Designing an antibody Fv against hydroxyisourate hydrolase

The target is hydroxyisourate hydrolase: MSAGLTTHVLDTSQEGPASGVEVTLQRVDRSGETETLTAGTTNDDGRLDEPLLGPDEMESGTYQLVFDVGRYYRDGPGGSSFLETVPVRFVIDEPDEQYHVPLLLSPGGYTTYRGS

The starting Fv, numbered sequentially along each chain, is: VH: QVQLQQSDAELVKPGASVKISCKASGYSFTDFPIHWAKQKPEQGLEWIGYINWDNGKTKYNEKFKGKATLTADKSSSTAYMQLNSLTSEDSAVYFCKRGFLGHWGQGTTLTVSS VL: DIQMTQSPASLSVSVGETVTITCRASENVAKRLAWYQQKQGKSPQLLVYAGYKLQDGVPSRFSGSGSGTQYSLKINSLQSEDFGSYYCQHSGLYRLTFGGGTRLEIK

Here is the predicted structure of the unmutated complex.
């Protein structure tokens, strides 16, 4: 696997991928200020059609993924949500490596981790 | 809160050199690269190059190799662009900007006239 | 090198009209495409990124669309403050590429 940054959103309450989730990638400075780098919407497999960072875009630093899960849940059959946004802040120290940062959703919580 | 403050307008003679500054505040200076762009009146924006503090890289648009030199001073949180061997074709507004989509400086007008 | 062809180069239009500006890339830019507005004497201001996403604070009359090599910026119901220049930008491999610009003028 080449270097890059990817994600995958799964909805455990529906036992499958979460389609239509807006995902924003930000770079974060030491004072906590953010700069938006890119965004995307998850496809039918719960993935983005393009990586959030390609191999040539990888740099060391602090990053944040922001998942708009509130809109995802309100567009679903229930029409409401407890979670609005899920920020996942993480560090890239080895820009030559692959970083996969999935999100496992349920209505009342989430799990994130560095996957493979 | 992120601010990029560029140096004042310059009036210089052909053949001289000039050093334009871009002082960063409101963020960690070394966390984001600084890009530079040129804009002549009635013409579009032209990318000059960048300086990336984290890995020490610079990269230049081929058109500006030998014309522009990008440096920075960490102690003053200031990036610099030096333009050499100035001609009237170098008269333009020059911008610094943070990252790919980041904030722009206010621009520095350079006038090269005899 | 990626080449960005922006059209039209200029438009003369009235307040209230709808405008579409296009940007064609020489190869797939994978939605690494932004739109900027520049008022005379000012620095460029980000309107749209990722081909479609509005920057915070940008009025909803602006919209971006497109994928691959073809991208568009649409301005519905032009306001007097929308006149100025517009640029598309591709970013990748730590370089920036700008379209040639579109000057939007009052008819």
């Amino acid at each position: 696997m080449s270097a890059g940054l990817t994600t995958h959103v799964l909805d455990t309450s529906q036992e499958g991928p979460a389609s239509g989730v807006e995902v924003t990638l930000q770079r974060v400075d030491r004072s906590g200020e953010t700069e938006t780098l890119t965004a995307g919407t998850t496809n039918d497999d719960g993935r983005l059609d393009e990586p959030l960072l390609g191999p040539d875009e990888m740099e060391s630093g602090t990053y944040q993924l922001v998942f708009d899960v509130g809109r995802y849940y309100r567009d679903g059959p229930g029409g409401s949500s407890f979670l609005e946004t899920v920020p996942v802040r993480f560090v890239i120290d080895e820009p030559d490596e692959q970083y996969h940062v999935p999100l496992l959703l349920s209505p009342g919580g989430y799990t994130t981790y560095r996957g493979s | 809160q992120v601010q990029l403050q560029q140096s004042d307008a310059e009036l210089v003679k052909p053949g001289a050199s000039v050093k334009i500054s871009c002082k960063a505040s409101g963020y960690s200076f070394t966390d984001f690269p600084i890009h530079w762009a040129k804009q002549k009146p009635e013409q579009g924006l032209e990318w000059i190059g960048y300086i990336n503090w984290d890995n020490g890289k610079t990269k230049y648009n081929e058109k500006f190799k030998g014309k522009a030199t990008l440096t920075a001073d960490k102690s003053s949180s200031t990036a610099y662009m030096q333009l050499n061997s100035l001609t009237s074709e170098d008269s333009a507004v020059y911008f610094c900007k943070r990252g790919f989509l980041g904030h722009w400086g206010q621009g520095t007008t350079l006038t090269v006239s005899s | 090198d990626i080449q960005m062809t922006q059209s039209p180069a200029s438009l003369s239009v009235s307040v209230g009209e709808t405008v579409t500006i296009t940007c064609r890339a020489s190869e797939n830019v994978a939605k690494r495409l932004a739109w900027y507005q520049q008022k005379q004497g000012k620095s460029p201001q980000l309107l749209v990124y990722a081909g479609y996403k509005l920057q915070d604070g940008v009025p909803s009359r602006f919209s971006g669309s497109g994928s691959g090599t073809q991208y568009s910026l649409k301005i519905n119901s032009l306001q007097s403050e929308d006149f100025g220049s517009y640029y598309c930008q591709h970013s990748g491999l730590y370089r920036l590429t700008f379209g040639g610009g579109t000057r939007l003028e009052i008819k």

All structures here are computed, and every statement about binding is a prediction from a modeled interface, not a measurement.

The first mutant, VH F32Y + VL K53R, gives a predicted loss against the starting design, our template. In the template, VH F32 in CDR-H1 packs against target R27, D29 and E35, and VL K53 in CDR-L2 forms a salt bridge with target E22. Both replacements are conservative, adding a hydroxyl or keeping a charge, yet the mutant has no reliable pose to show which is at fault.

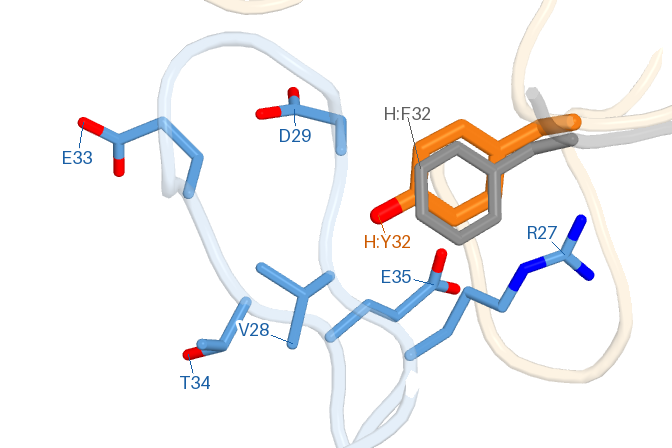
VH F32Y near target R27, D29 and E35, with the old side chain gray, the new one orange and target residues blue. Only one of the repeated predictions is pictured each time, with dashes for its possible hydrogen bonds; a bond that most other predictions lack is treated as absent in the text.

With VH S28T + VL Y49N, predicted affinity is lower. VH S28 in CDR-H1 hydrogen-bonds to target R30, and the framework residue VL Y49 lies against target T36 and T38. Threonine keeps the hydroxyl, whereas asparagine gives up a broad ring. Lost packing is a plausible cause, but the new complex is too uncertain to confirm it.

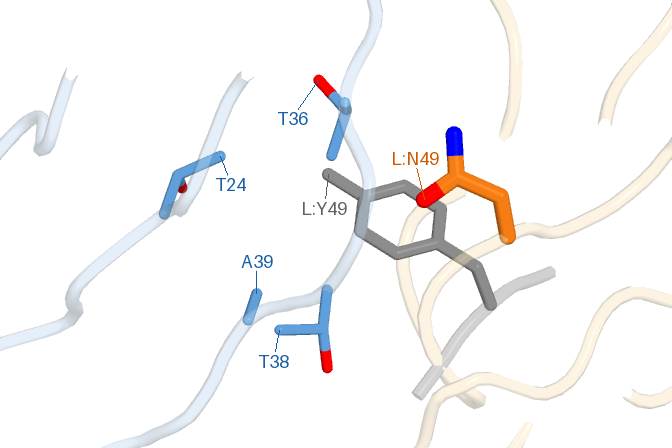
VL Y49N beside target T36 and T38.

VH G102A + VL L93H is less likely to bind, by the model. VH G102 in CDR-H3 only grazes target E35, while VL L93 in CDR-L3 rests on target D56. Alanine restricts the backbone, and histidine brings in a rigid polar ring. Either might disturb its loop, though no dependable structure emerges.

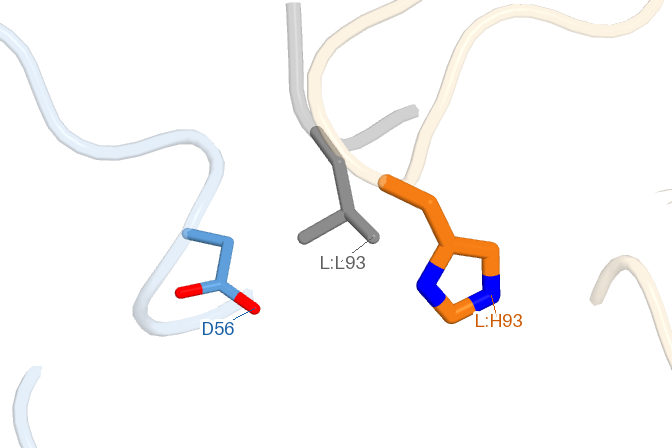
VL L93H near target D56, overlaid on the template's pose.

VH F29S + VL A30G is expected to be a weaker binder. VH F29 has no stable contact with the target, but a phenylalanine here commonly supports CDR-H1 from beneath. VL A30 in CDR-L1 packs on target E50 with the methyl group that glycine lacks. Both loops may loosen, an inference the uncertain pose leaves untested.

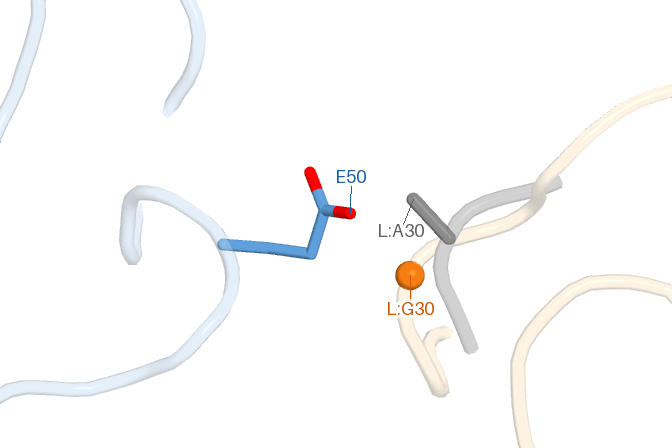
VL A30G beside target E50.

For VH S28A + VH F32Y, the result is a predicted loss. Alanine cannot make the hydrogen bond from VH S28 to target R30, and tyrosine adds a hydroxyl to the ring lying against target R27, D29 and E35. The model cannot place this Fv with confidence. Both mutants carrying VH F32Y fare poorly, which casts suspicion on it without isolating it.

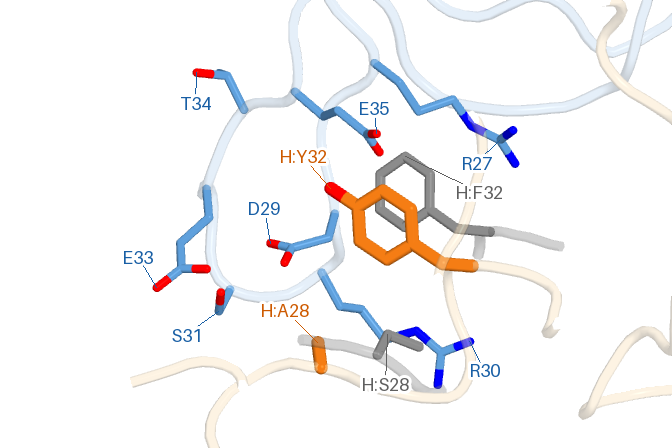
VH S28A and VH F32Y near target R27, D29, R30 and E35.

VH D31S + VL A30T leaves predicted affinity about the same, and the template stays. VH D31 in CDR-H1 makes a salt bridge to target R30 and a hydrogen bond to its backbone; serine keeps only the packing on target D29. VL T30 just brushes target E50, and VL Y52 stops packing on target E22. Removing an acid from beside target D29 may relieve enough repulsion to offset these losses.

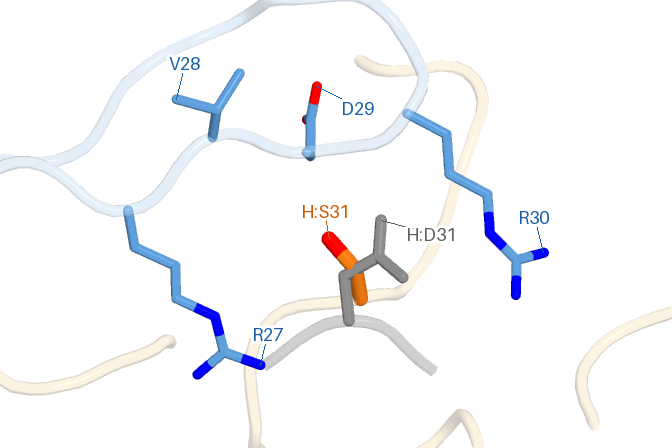
VH D31S beside target D29 and R30.

Predicted affinity is lower for VH S28A + VL R32S. VL R32 in CDR-L1 hydrogen-bonds to the backbone of target P51 and forms a salt bridge with target E57. Serine has neither the reach nor the charge for this, and VH also gives up the hydroxyl that binds target R30. With no trustworthy pose, we cannot apportion the effect.

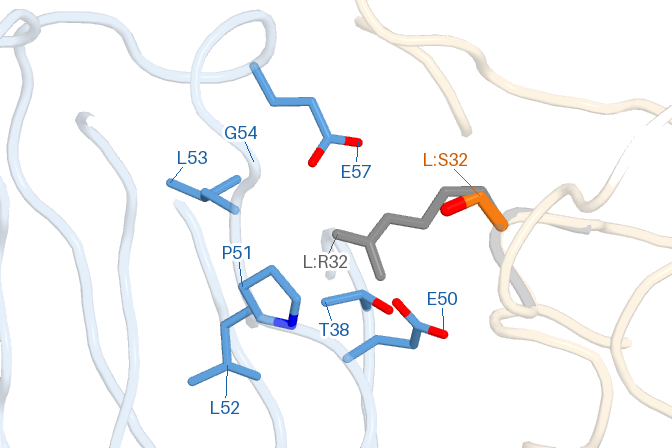
VL R32S near target P51 and E57, overlaid on the template's pose.

VH F100L + VL G92R gives a large predicted gain. In CDR-L3, VL G92 has no lasting contact, whereas arginine reaches target E57 and forms a salt bridge. In CDR-H3, VH F100 skims target E35, and leucine instead lightly touches target L37. VH F32 also gains packing on target V28, and VH L101 on target T36. A positive charge facing an acidic loop is an appealing explanation, though a better-seated CDR-H3 may contribute. This mutant becomes the template.

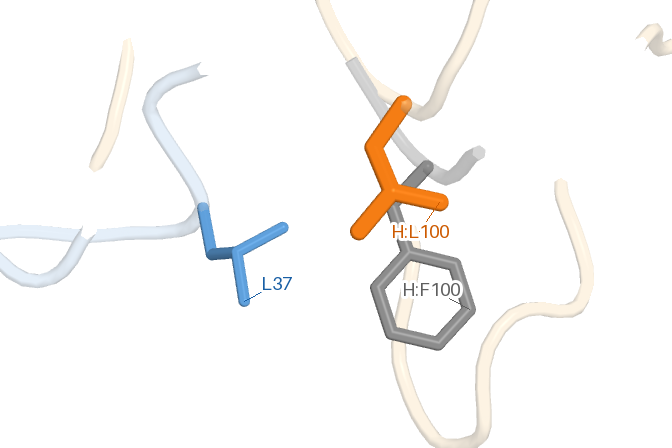
VH F100L beside target L37.

VH F32L + VL Y49L is expected to be a much weaker binder. VH F32 spreads across target R27, V28, D29, T34 and E35, but leucine retains only E35. VL L49 still packs on target T36, as the tyrosine does. Elsewhere, VH L101 leaves target T36 and VL Y52 loses a hydrogen bond to target T41. New packing by VH Y27, VH S28 and VL Y52 apparently fails to compensate. The contacts suggest that VH position 32 needs its broad, flat ring.

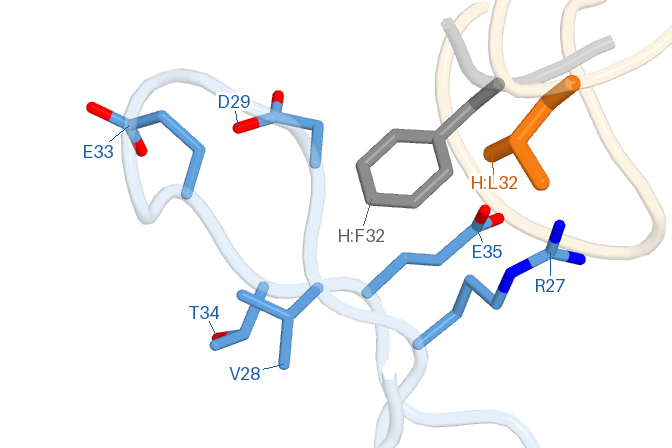
VH F32L among target R27, V28, D29, T34 and E35.

With VH H103W + VL Y52T, predicted affinity is far lower. VL Y52 in CDR-L2 hydrogen-bonds to target E22 and T41 and packs on target G40, whose lack of a side chain lets a ring lie close. The short threonine holds none of these contacts. Tryptophan loses the faint touch of VH H103 on target E35, and VH F32 leaves target V28. The missing tyrosine seems the likelier cause.

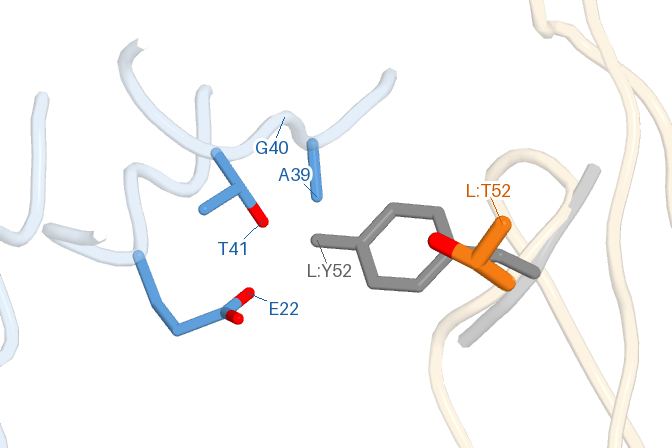
VL Y52T near target E22, G40 and T41.

A large predicted loss follows from VH L100F + VL Y94S. VL Y94 in CDR-L3 packs on target E57 and E59 and hydrogen-bonds to the E57 backbone, while serine makes no steady contact. The restored VH F100 trades a light touch on target L37 for a backbone hydrogen bond to target E35, and VH F32 again leaves target V28. VL R92 is still present, so that arginine alone does not secure the earlier gain.

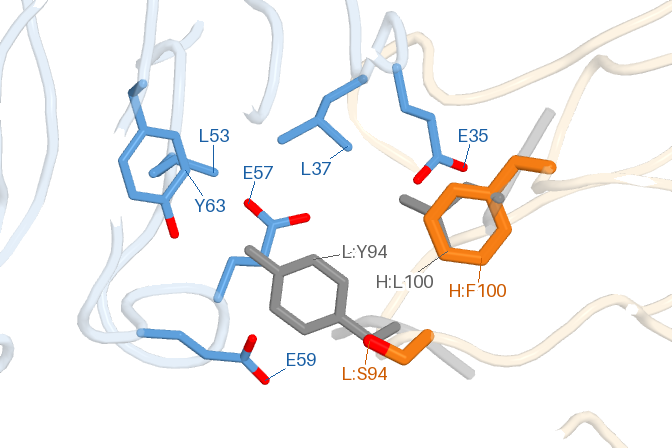
VL Y94S and VH L100F with target E35, L37, E57 and E59.

VL L93G + VL L96A is much more likely to bind, by the model. VL L93 packs on target D56 and hydrogen-bonds through its backbone to target E57; glycine keeps only the hydrogen bond. VL position 96 has no steady target contact before or after, and VH F32 loses its packing on target V28. The contacts do not explain the gain, though smaller side chains may let CDR-L3 settle more comfortably against the acidic loop. Both replacements pass into the template.

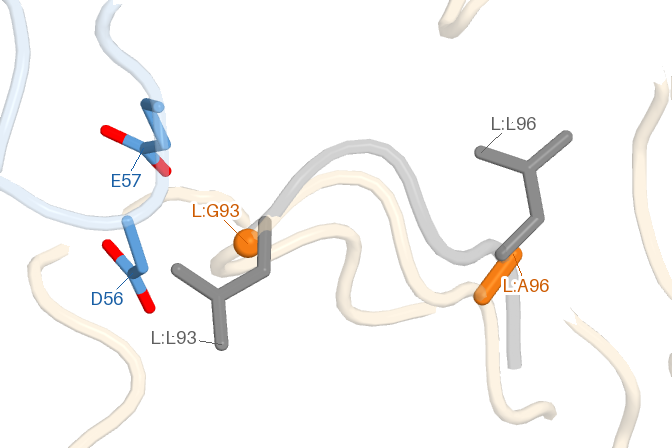
VL L93G and VL L96A with target D56 and E57.

VL R32S + VL Y52R brings a large predicted loss. In this template, VL R32 binds the backbone of target P51 and L52 and the charge of E57. VL Y52 packs on target A39 and G40 and hydrogen-bonds to E22 and the G40 backbone. An arginine could in principle pair with target E22, but no credible pose results, perhaps because both anchors change at once.

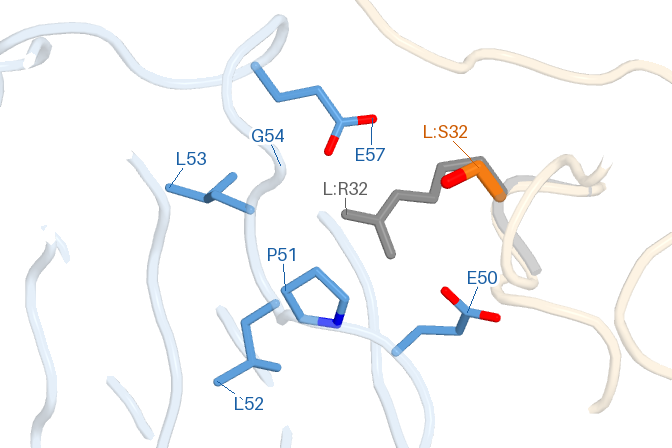
VL R32S near target P51, L52 and E57, overlaid on the template's pose.

VH N52D + VL K31R is expected to bind about as well as the template, which is kept. VH N52 in CDR-H2 hydrogen-bonds to target E59 in the starting design, but here neither it nor aspartate holds a contact. VL K31 in CDR-L1 packs on target E50, while arginine forms a salt bridge with target D49. VH F32 adds packing on target E33. The new bridge may be worth little, or the extra acid facing an acidic target may cancel it.

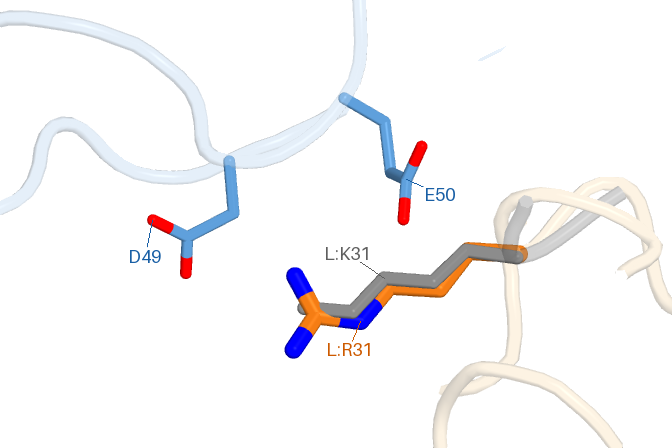
VL K31R near target D49 and E50.

For VL R32L + VL Y52N, predicted affinity is much lower. Leucine cannot donate the side-chain hydrogen bonds that VL R32 makes to target P51 and L52, or pair with target E57. Asparagine is polar but lacks the ring that covers target A39 and G40. The pose is unreliable, so these explanations rest on the template's contacts.

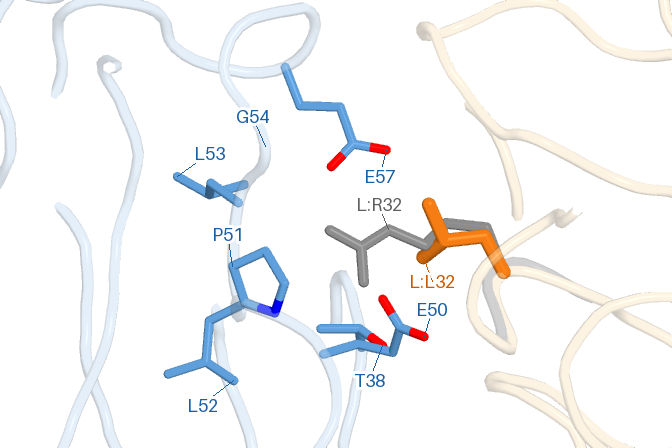
VL R32L near target P51, L52 and E57, overlaid on the template's pose.

The best design carries VH F100L + VL G92R + VL L93G + VL L96A. It has a confidently modeled interface and is expected to be a far stronger binder than the starting Fv: VH: QVQLQQSDAELVKPGASVKISCKASGYSFTDFPIHWAKQKPEQGLEWIGYINWDNGKTKYNEKFKGKATLTADKSSSTAYMQLNSLTSEDSAVYFCKRGLLGHWGQGTTLTVSS VL: DIQMTQSPASLSVSVGETVTITCRASENVAKRLAWYQQKQGKSPQLLVYAGYKLQDGVPSRFSGSGSGTQYSLKINSLQSEDFGSYYCQHSRGYRATFGGGTRLEIK

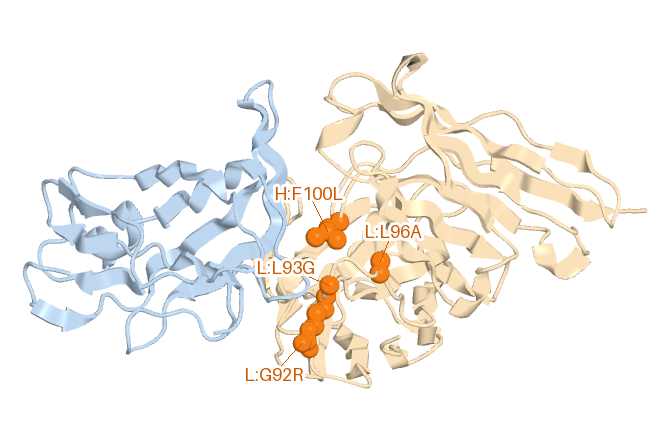
The whole final complex, with the target pale blue, the Fv pale orange and the side chains that differ from the start as orange spheres.

Against this acidic surface, the predictions favor long, positive side chains: VL R32 for target E57 and the nearby backbone, VL R92 for target D56 (its partner in the final design), VL K53 for target E22 and VH R98 for target E35. They favor aromatic rings for the packing, with phenylalanine at VH 32 and tyrosine at VL 49, 52 and 94, where the last two also make hydrogen bonds. Leucines at VH 100 and 101 suit target L37 and T36, and the small VL G93 and A96 are favored together in CDR-L3.

The predictions argue against shrinking those rings or removing VL R32, and even conservative replacements need checking. VH 31 and 52 and VL 31 appear more tolerant, and an added salt bridge need not raise predicted affinity. Since every mutant combines replacements, these preferences for single positions remain inferences.